Client: The target is a Bacillus protein annotated as group-specific protein, possibly just one domain of it. Its site combines a helix, neighbouring strands and several loops, and my binder is a three-helix minibinder.

The target sequence: MNERLKRIAMLREKVEEKATREKFLMLCPSIKEFEIISGKKIASLVNFLIDETPNPIKVMSKLNAEQVINEIKEFERELTSLLSKKIILWYAHENWDFGVQLELEDFMLYTKEVLHFIGYDDAQRGLIYSSLIVVDASMRSGFTFLKNEYDLEIVLWKDG

The starting binder: MTDEEKREQLLRRLKRLRAKTRYKLSKAEDPRRREVLEIVLEEVEDLIDQVENGEGEIEDLQASALEAIKMYFYSLNIPPQ

Consultant: Every structure and outcome here is a computed prediction, not an assay result. Changes always name binder residues, the partners they touch are the target's, and the template is the best design so far.

Client: Lys70 lies against target Trp96 and pairs with Asp97; Leu76 grazes Ser131 and Lys147. Is predicted binding worse or better with Lys70→Ile + Leu76→Glu?

Consultant: Worse. Ile70 keeps Trp96 and Glu76 hydrogen-bonds to Ser131, but that may not repay the lost Asp97 salt bridge.

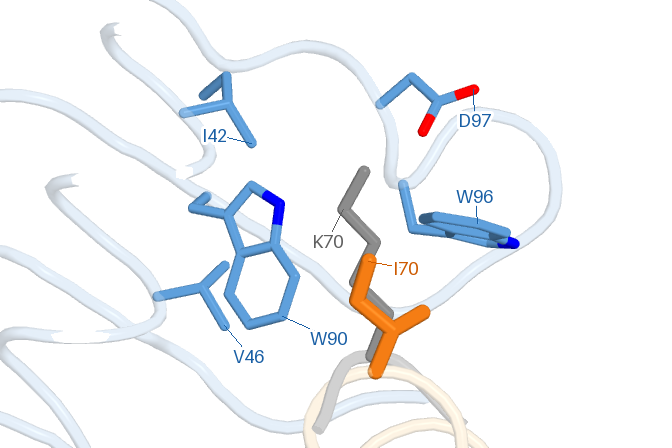
Lys70→Ile near Trp96 and Asp97, with the old side chain gray, the new orange and target residues blue. In every panel, a dashed line is a polar contact in that particular model; some don't hold up in repeat predictions, and the text doesn't count them.

Client: Arg13 touches Asn47 and Ile50 and pairs with Asp51; Tyr74 rests on Trp96. What is the predicted impact of Arg13→Val + Tyr74→Trp?

Consultant: Binding strength falls sharply, with no reliable bound arrangement. Valine cannot form a salt bridge, but either change could be responsible.

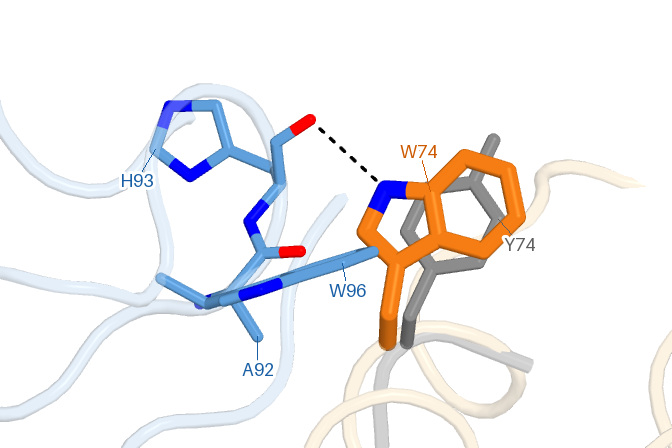
Tyr74→Trp beside Ala92, His93 and Trp96.

Client: Glu29 hydrogen-bonds to Glu149 and Tyr150, Arg33 touches Glu149, and Leu76 grazes Lys147. Is Glu29→Ile + Arg33→Met + Leu76→Val an improvement or a regression?

Consultant: A predicted regression. Ile29 and Met33 still reach that loop, but the Tyr150 hydrogen bond goes, as does binder Lys24's bridge to Glu153. This edge may prefer polar partners.

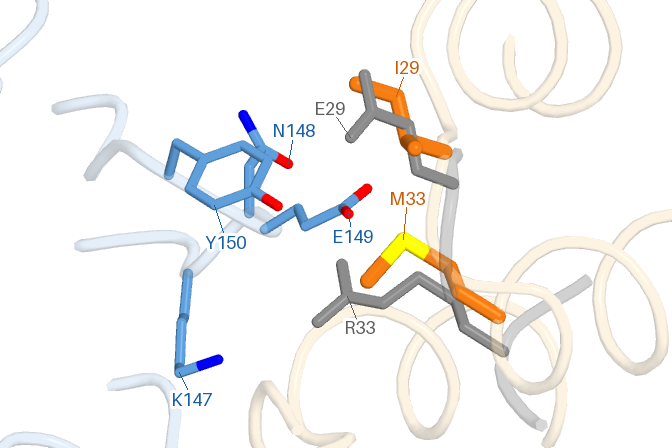
Glu29→Ile + Arg33→Met near Glu149 and Tyr150.

Client: Arg16 bonds to Asp51's backbone, while Asp30 and Arg33 meet Glu149. Does Arg16→Glu + Asp30→Lys + Arg33→Glu weaken binding?

Consultant: Yes, greatly, in the prediction. Lys30 keeps the backbone bond, but Glu16 loses Asp51 and Glu33 sits near Glu149. Acids facing acids probably repel.

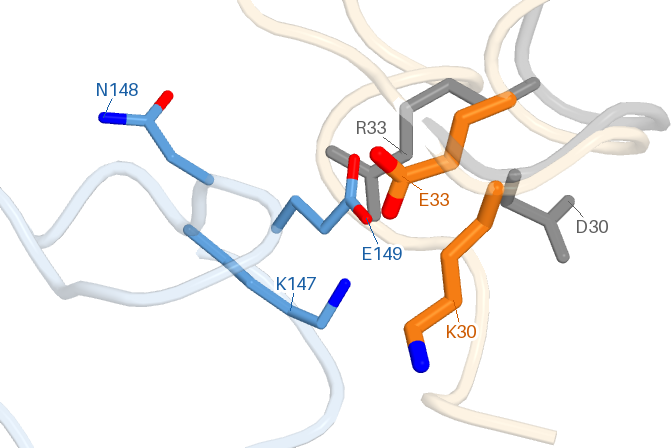
Arg33→Glu + Asp30→Lys around Lys147 and Glu149.

Client: Ala28 brushes Glu149, and Ile69 covers Val46 and Ile50. Is Ala28→Tyr + Ile69→Leu worth pursuing?

Consultant: No, it is expected to bind worse. Tyr28 adds Asn148 and Leu69 keeps both partners, yet binder Leu17 and Phe73 leave Ile50, suggesting disturbed packing.

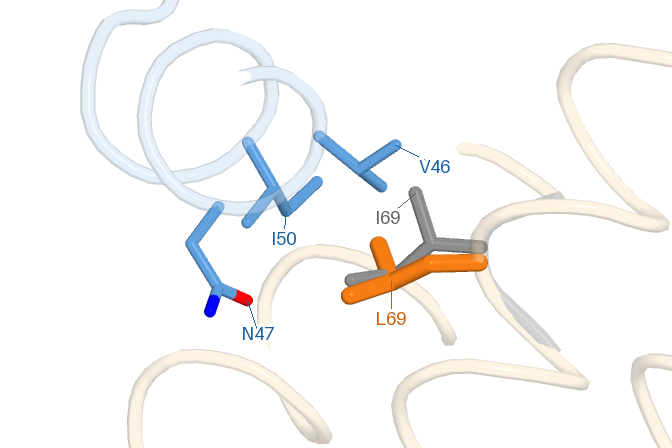
Ile69→Leu beside Val46 and Ile50.

Client: Phe73 nestles among Leu49, Ile50, Trp90 and Ile133; Leu76 grazes Lys147. Worse or better with Phe73→Tyr + Leu76→Asp?

Consultant: Predicted worse. Asp76 engages Lys147, and Tyr73 bonds to Leu49's backbone but loses Ile50 and Ile133. A hydroxyl may suit this greasy pocket poorly.

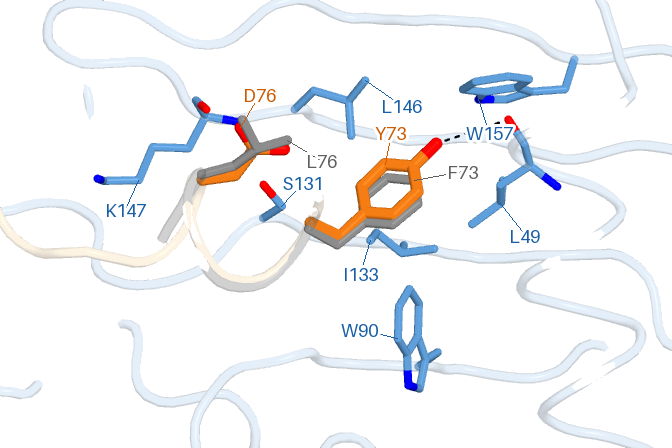
Phe73→Tyr + Leu76→Asp near Leu49, Trp90 and Lys147.

Client: With Lys70 on Trp96 and Asp97, and Phe73 in that pocket, what does Lys70→Pro + Phe73→Tyr do?

Consultant: Computed binding strength drops steeply. Tyr73 retains the pocket contacts, and Pro70 reaches Val46 and Trp90, but the salt bridge disappears and proline probably strains the helix.

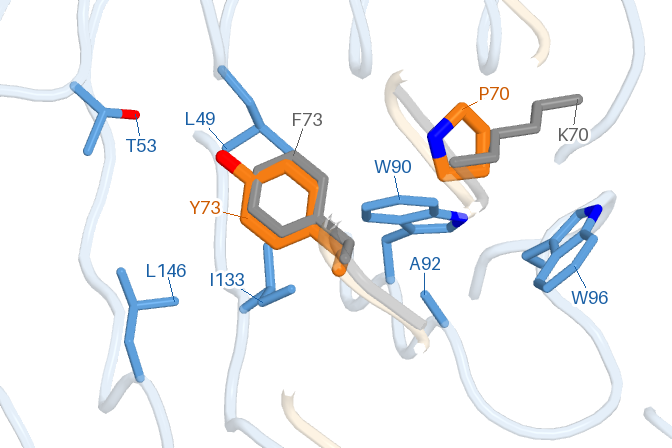
Phe73→Tyr + Lys70→Pro among Leu49, Trp90 and Trp96.

Client: Pro79 only skims Lys147, while Phe73 fills the pocket. Is Phe73→Leu + Pro79→Val an improvement or a regression?

Consultant: A large predicted regression, without a trustworthy complex. Leucine may underfill the pocket, though its effect is not isolated.

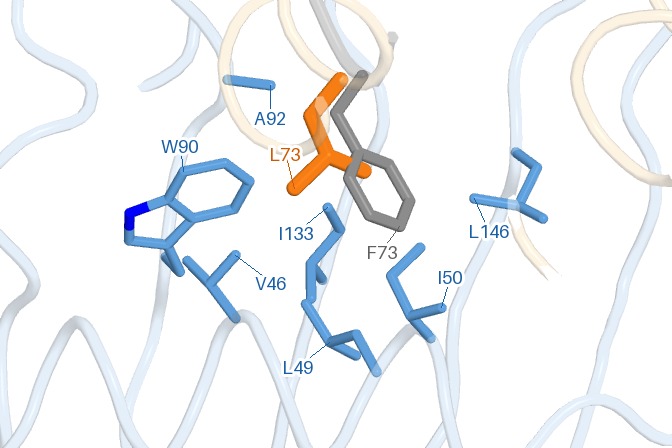
Phe73→Leu among Leu49, Trp90 and Ile133.

Client: Lys20 leans on Ile50, and Lys27 brushes Glu149. Does Lys20→Thr + Lys27→Gln + Phe73→Ile, again replacing the pocket ring, weaken binding?

Consultant: Yes, severely in the prediction, and no dependable placement emerges. Both candidates lacking a ring at 73 behave this way, suggesting it anchors the binder.

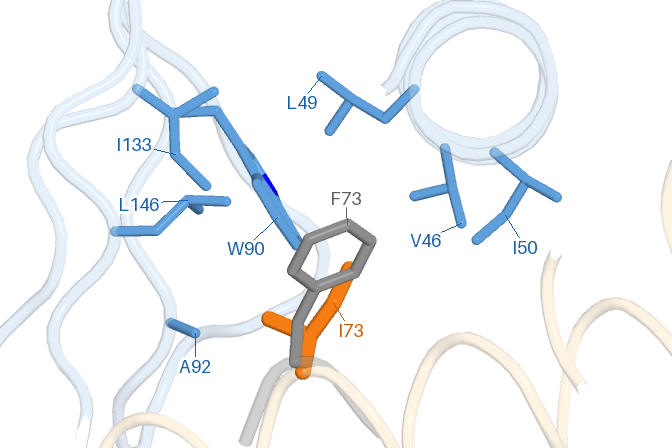
Phe73→Ile among Leu49, Ile50 and Trp90.

Client: Asn77 hydrogen-bonds to Ala92 and Ser131 and touches Ser130; Pro79 skims Lys147. Is Asn77→Asp + Pro79→Gln worth pursuing?

Consultant: Yes, it is predicted to bind better, and becomes the template. Asp77 bonds to Ser131's backbone and side chain and adds contact with His93, while Gln79 stays peripheral. A carboxylate plausibly suits these hydrogen-bond donors, though the credit cannot be divided.

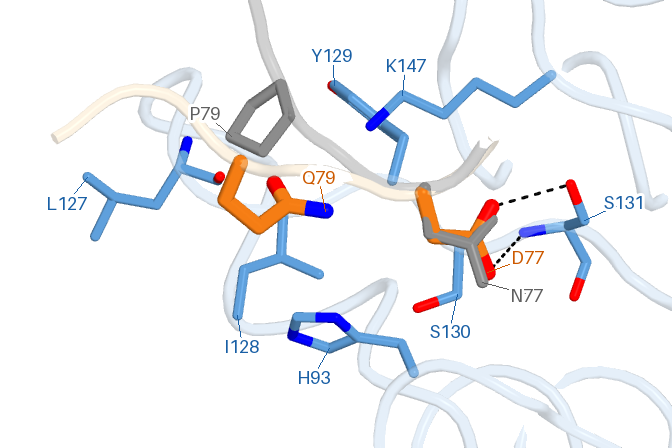
Asn77→Asp + Pro79→Gln near His93, Ser130, Ser131 and Lys147.

Client: Arg13 pairs with Asp51, and Ile69 covers Val46 and Ile50. Worse or better with Arg13→Ile + Ile69→Met?

Consultant: Worse, by prediction. Met69 adds Asn47, but Ile13 gives up Asn47, Ile50 and the salt bridge. Binder Arg12 and Arg16 pair with Asp51 instead, apparently without compensating.

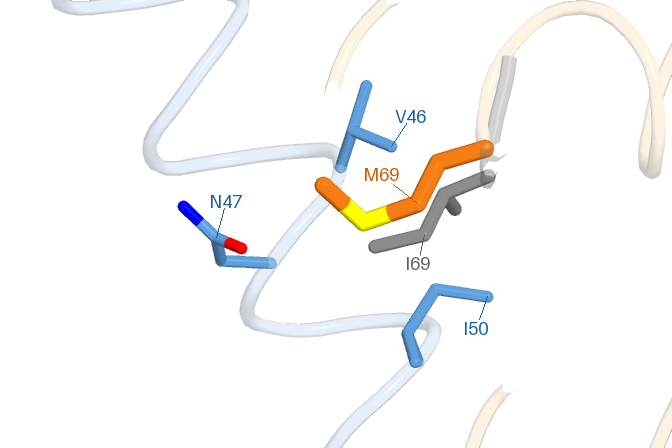
Ile69→Met beside Val46, Asn47 and Ile50.

Client: Lys20 touches Ile50, Ile39 has no steady partner, and Tyr74 now meets His93 and Trp96. What is the impact of Lys20→Tyr + Ile39→Ala + Tyr74→Trp?

Consultant: Predicted binding strength increases, and all three enter the template. Tyr20 adds Pro54, Trp74 adds Ile8, and Ala39 meets Arg4 and Leu5. Binder Val36 also reaches Ile8, and Glu38 pairs with Arg4. Small alanine may let the target's first helix approach. Since Trp74 is tolerated here, Val13 looks the likelier culprit earlier.

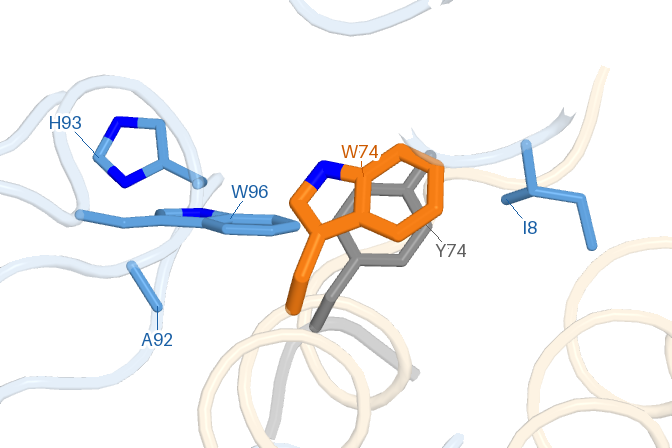
Tyr74→Trp among Ile8, His93 and Trp96.

Client: Glu42 pairs with Arg4, and Glu67 grazes Met1 and Arg12 of the target. Improvement or regression for Glu42→Leu + Glu67→Arg?

Consultant: Neither; it is predicted on par, so the template stays. Both new residues lack steady partners and the Arg4 bridges go. Gains elsewhere, such as binder Lys70 on Trp90, may offset that.

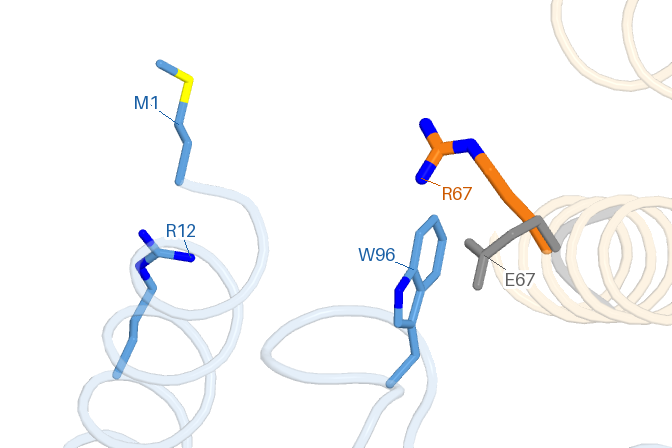
Glu67→Arg near Met1, Arg12 and Trp96.

Client: Gln79 skims Ile128, Tyr129 and Lys147, and Glu42 still pairs with Arg4. Does Glu42→Ser + Gln79→Phe weaken binding?

Consultant: Yes, in the model. Ser42 loses Arg4, and Phe79 gains no real contact. Losing that bridge was tolerated in the previous candidate, so the contacts don't fully explain this.

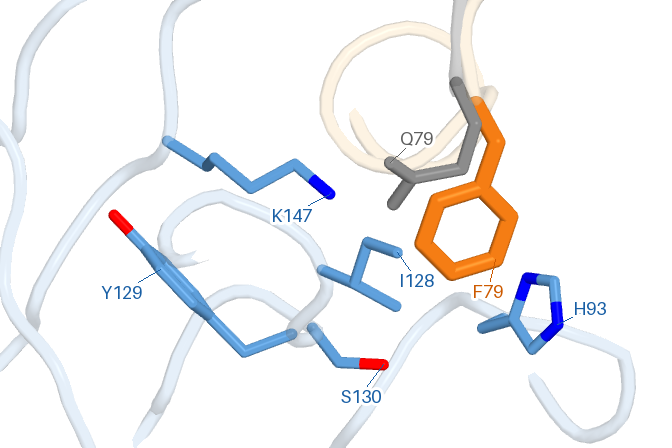
Gln79→Phe near Ile128, Tyr129 and Lys147.

Client: Glu38 pairs with Arg4, Glu43 meets Met1, Asn2 and Leu5, and Trp74 spans Ile8, His93 and Trp96. Is Glu38→Trp + Glu43→Val + Trp74→Val worth pursuing?

Consultant: No, predicted binding is worse. Trp38 and Val43 find no lasting partners, and Val74 touches only Ala92 and Trp96. The hold on the target's first helix seems to loosen.

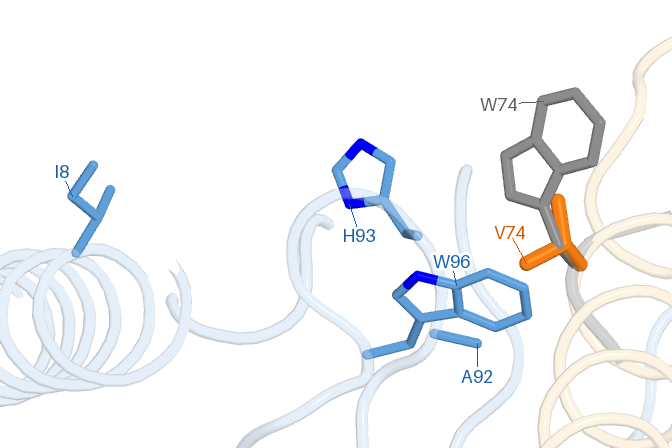
Trp74→Val near Ile8, Ala92, His93 and Trp96.

Client: Met71 sits among Leu5, Ile8, Ala9 and Trp96, while Gln79 remains peripheral. Worse or better with Met71→Phe + Gln79→Trp?

Consultant: Predicted worse. Phe71 merely grazes Trp96, and Trp79 only skims Lys147. Flexible methionine probably fits where a rigid ring cannot.

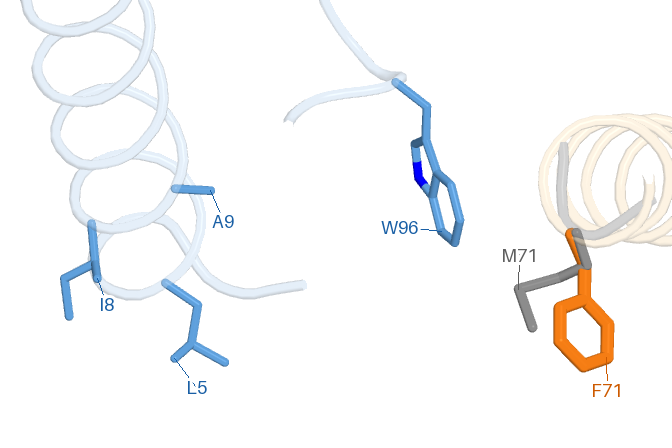
Met71→Phe near Leu5, Ile8, Ala9 and Trp96.

Client: Tyr20 covers Ile50 and Pro54, Ile69 covers Val46 and Ile50, and Gln79 skims Tyr129. What is the impact of Tyr20→Lys + Ile69→Gly + Gln79→Ile?

Consultant: Computed binding strength is about the same, and the template stays. Gly69 gives up most contact, but Lys20 bonds to Leu49's backbone and Ile79 settles against Tyr129, perhaps balancing it. Neither Tyr20 nor Ile69 appears indispensable.

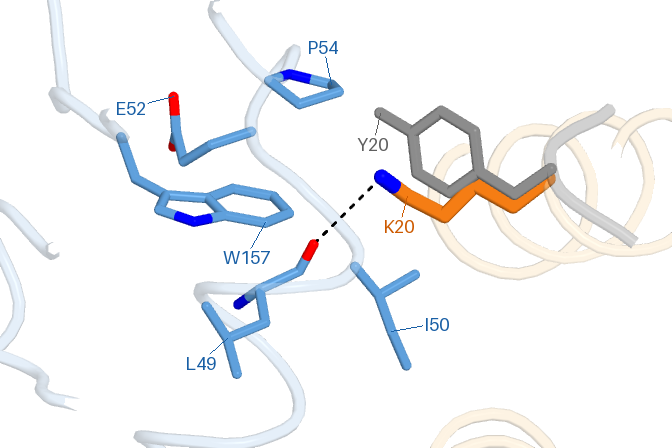
Tyr20→Lys near Leu49, Ile50 and Pro54.

Client: Arg13 pairs with Asp51, Ala39 meets Arg4 and Leu5, and Trp74 spans Ile8, His93 and Trp96. Improvement or regression for Arg13→Thr + Ala39→Asp + Trp74→Ala?

Consultant: A large predicted regression. Thr13 offers Asp51 only a hydrogen bond, Asp39 loses its partners, and Ala74 keeps just Trp96. The Arg4 bridges vanish too, so several patches probably weaken together.

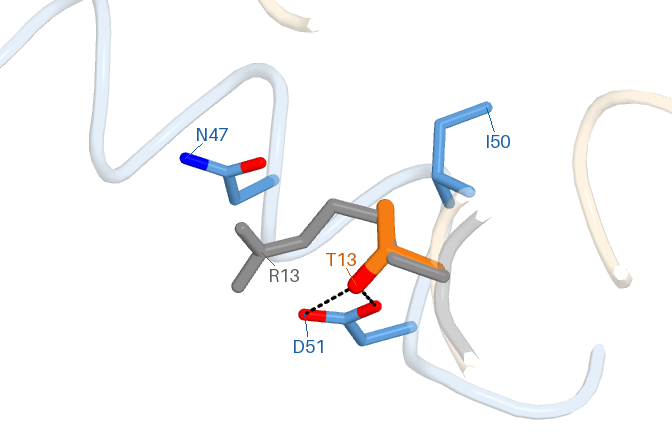
Arg13→Thr beside Asn47, Ile50 and Asp51.

Client: Which design comes out best?

Consultant: The one carrying Lys20→Tyr + Ile39→Ala + Tyr74→Trp + Asn77→Asp + Pro79→Gln. It is predicted to bind far better than the start, with a confidently modelled interface.

Its sequence: MTDEEKREQLLRRLKRLRAYTRYKLSKAEDPRRREVLEAVLEEVEDLIDQVENGEGEIEDLQASALEAIKMYFWSLDIQPQ

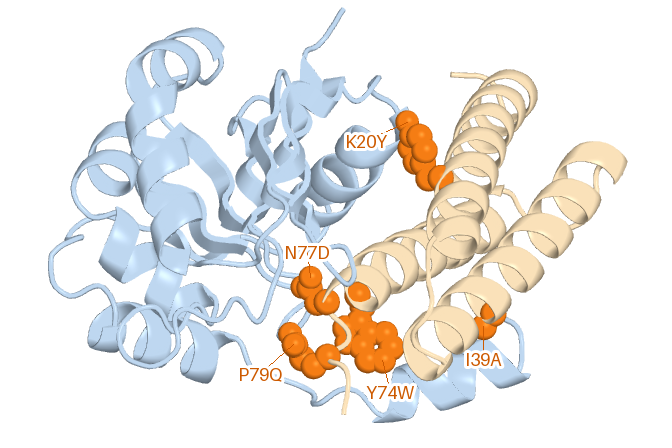
The final complex, target pale blue and binder pale orange, with side chains that differ from the start as orange spheres.

Client: What does this target want from a binder?

Consultant: The changes came in groups, so single positions are inferences. The predictions favor a hydrophobic centre: Phe73 against target Leu49, Ile50 and Trp90, a large aromatic at 74 beside His93 and Trp96, and flexible Met71 reaching Leu5 and Ile8.

Around it they favor Arg13 for Asp51, Lys70 for Asp97, Asp77 for Ser131, and arginines at 16 and 33 facing acidic loops. A small residue at 39, with glutamates nearby, suits the target's first helix. Positions 20, 42, 67 and 69 look more negotiable.

They disfavor replacing Phe73 or Arg13, shrinking Trp74, putting proline within the third helix, placing acids at 16 and 33, and adding bulky rings at 71 or 79.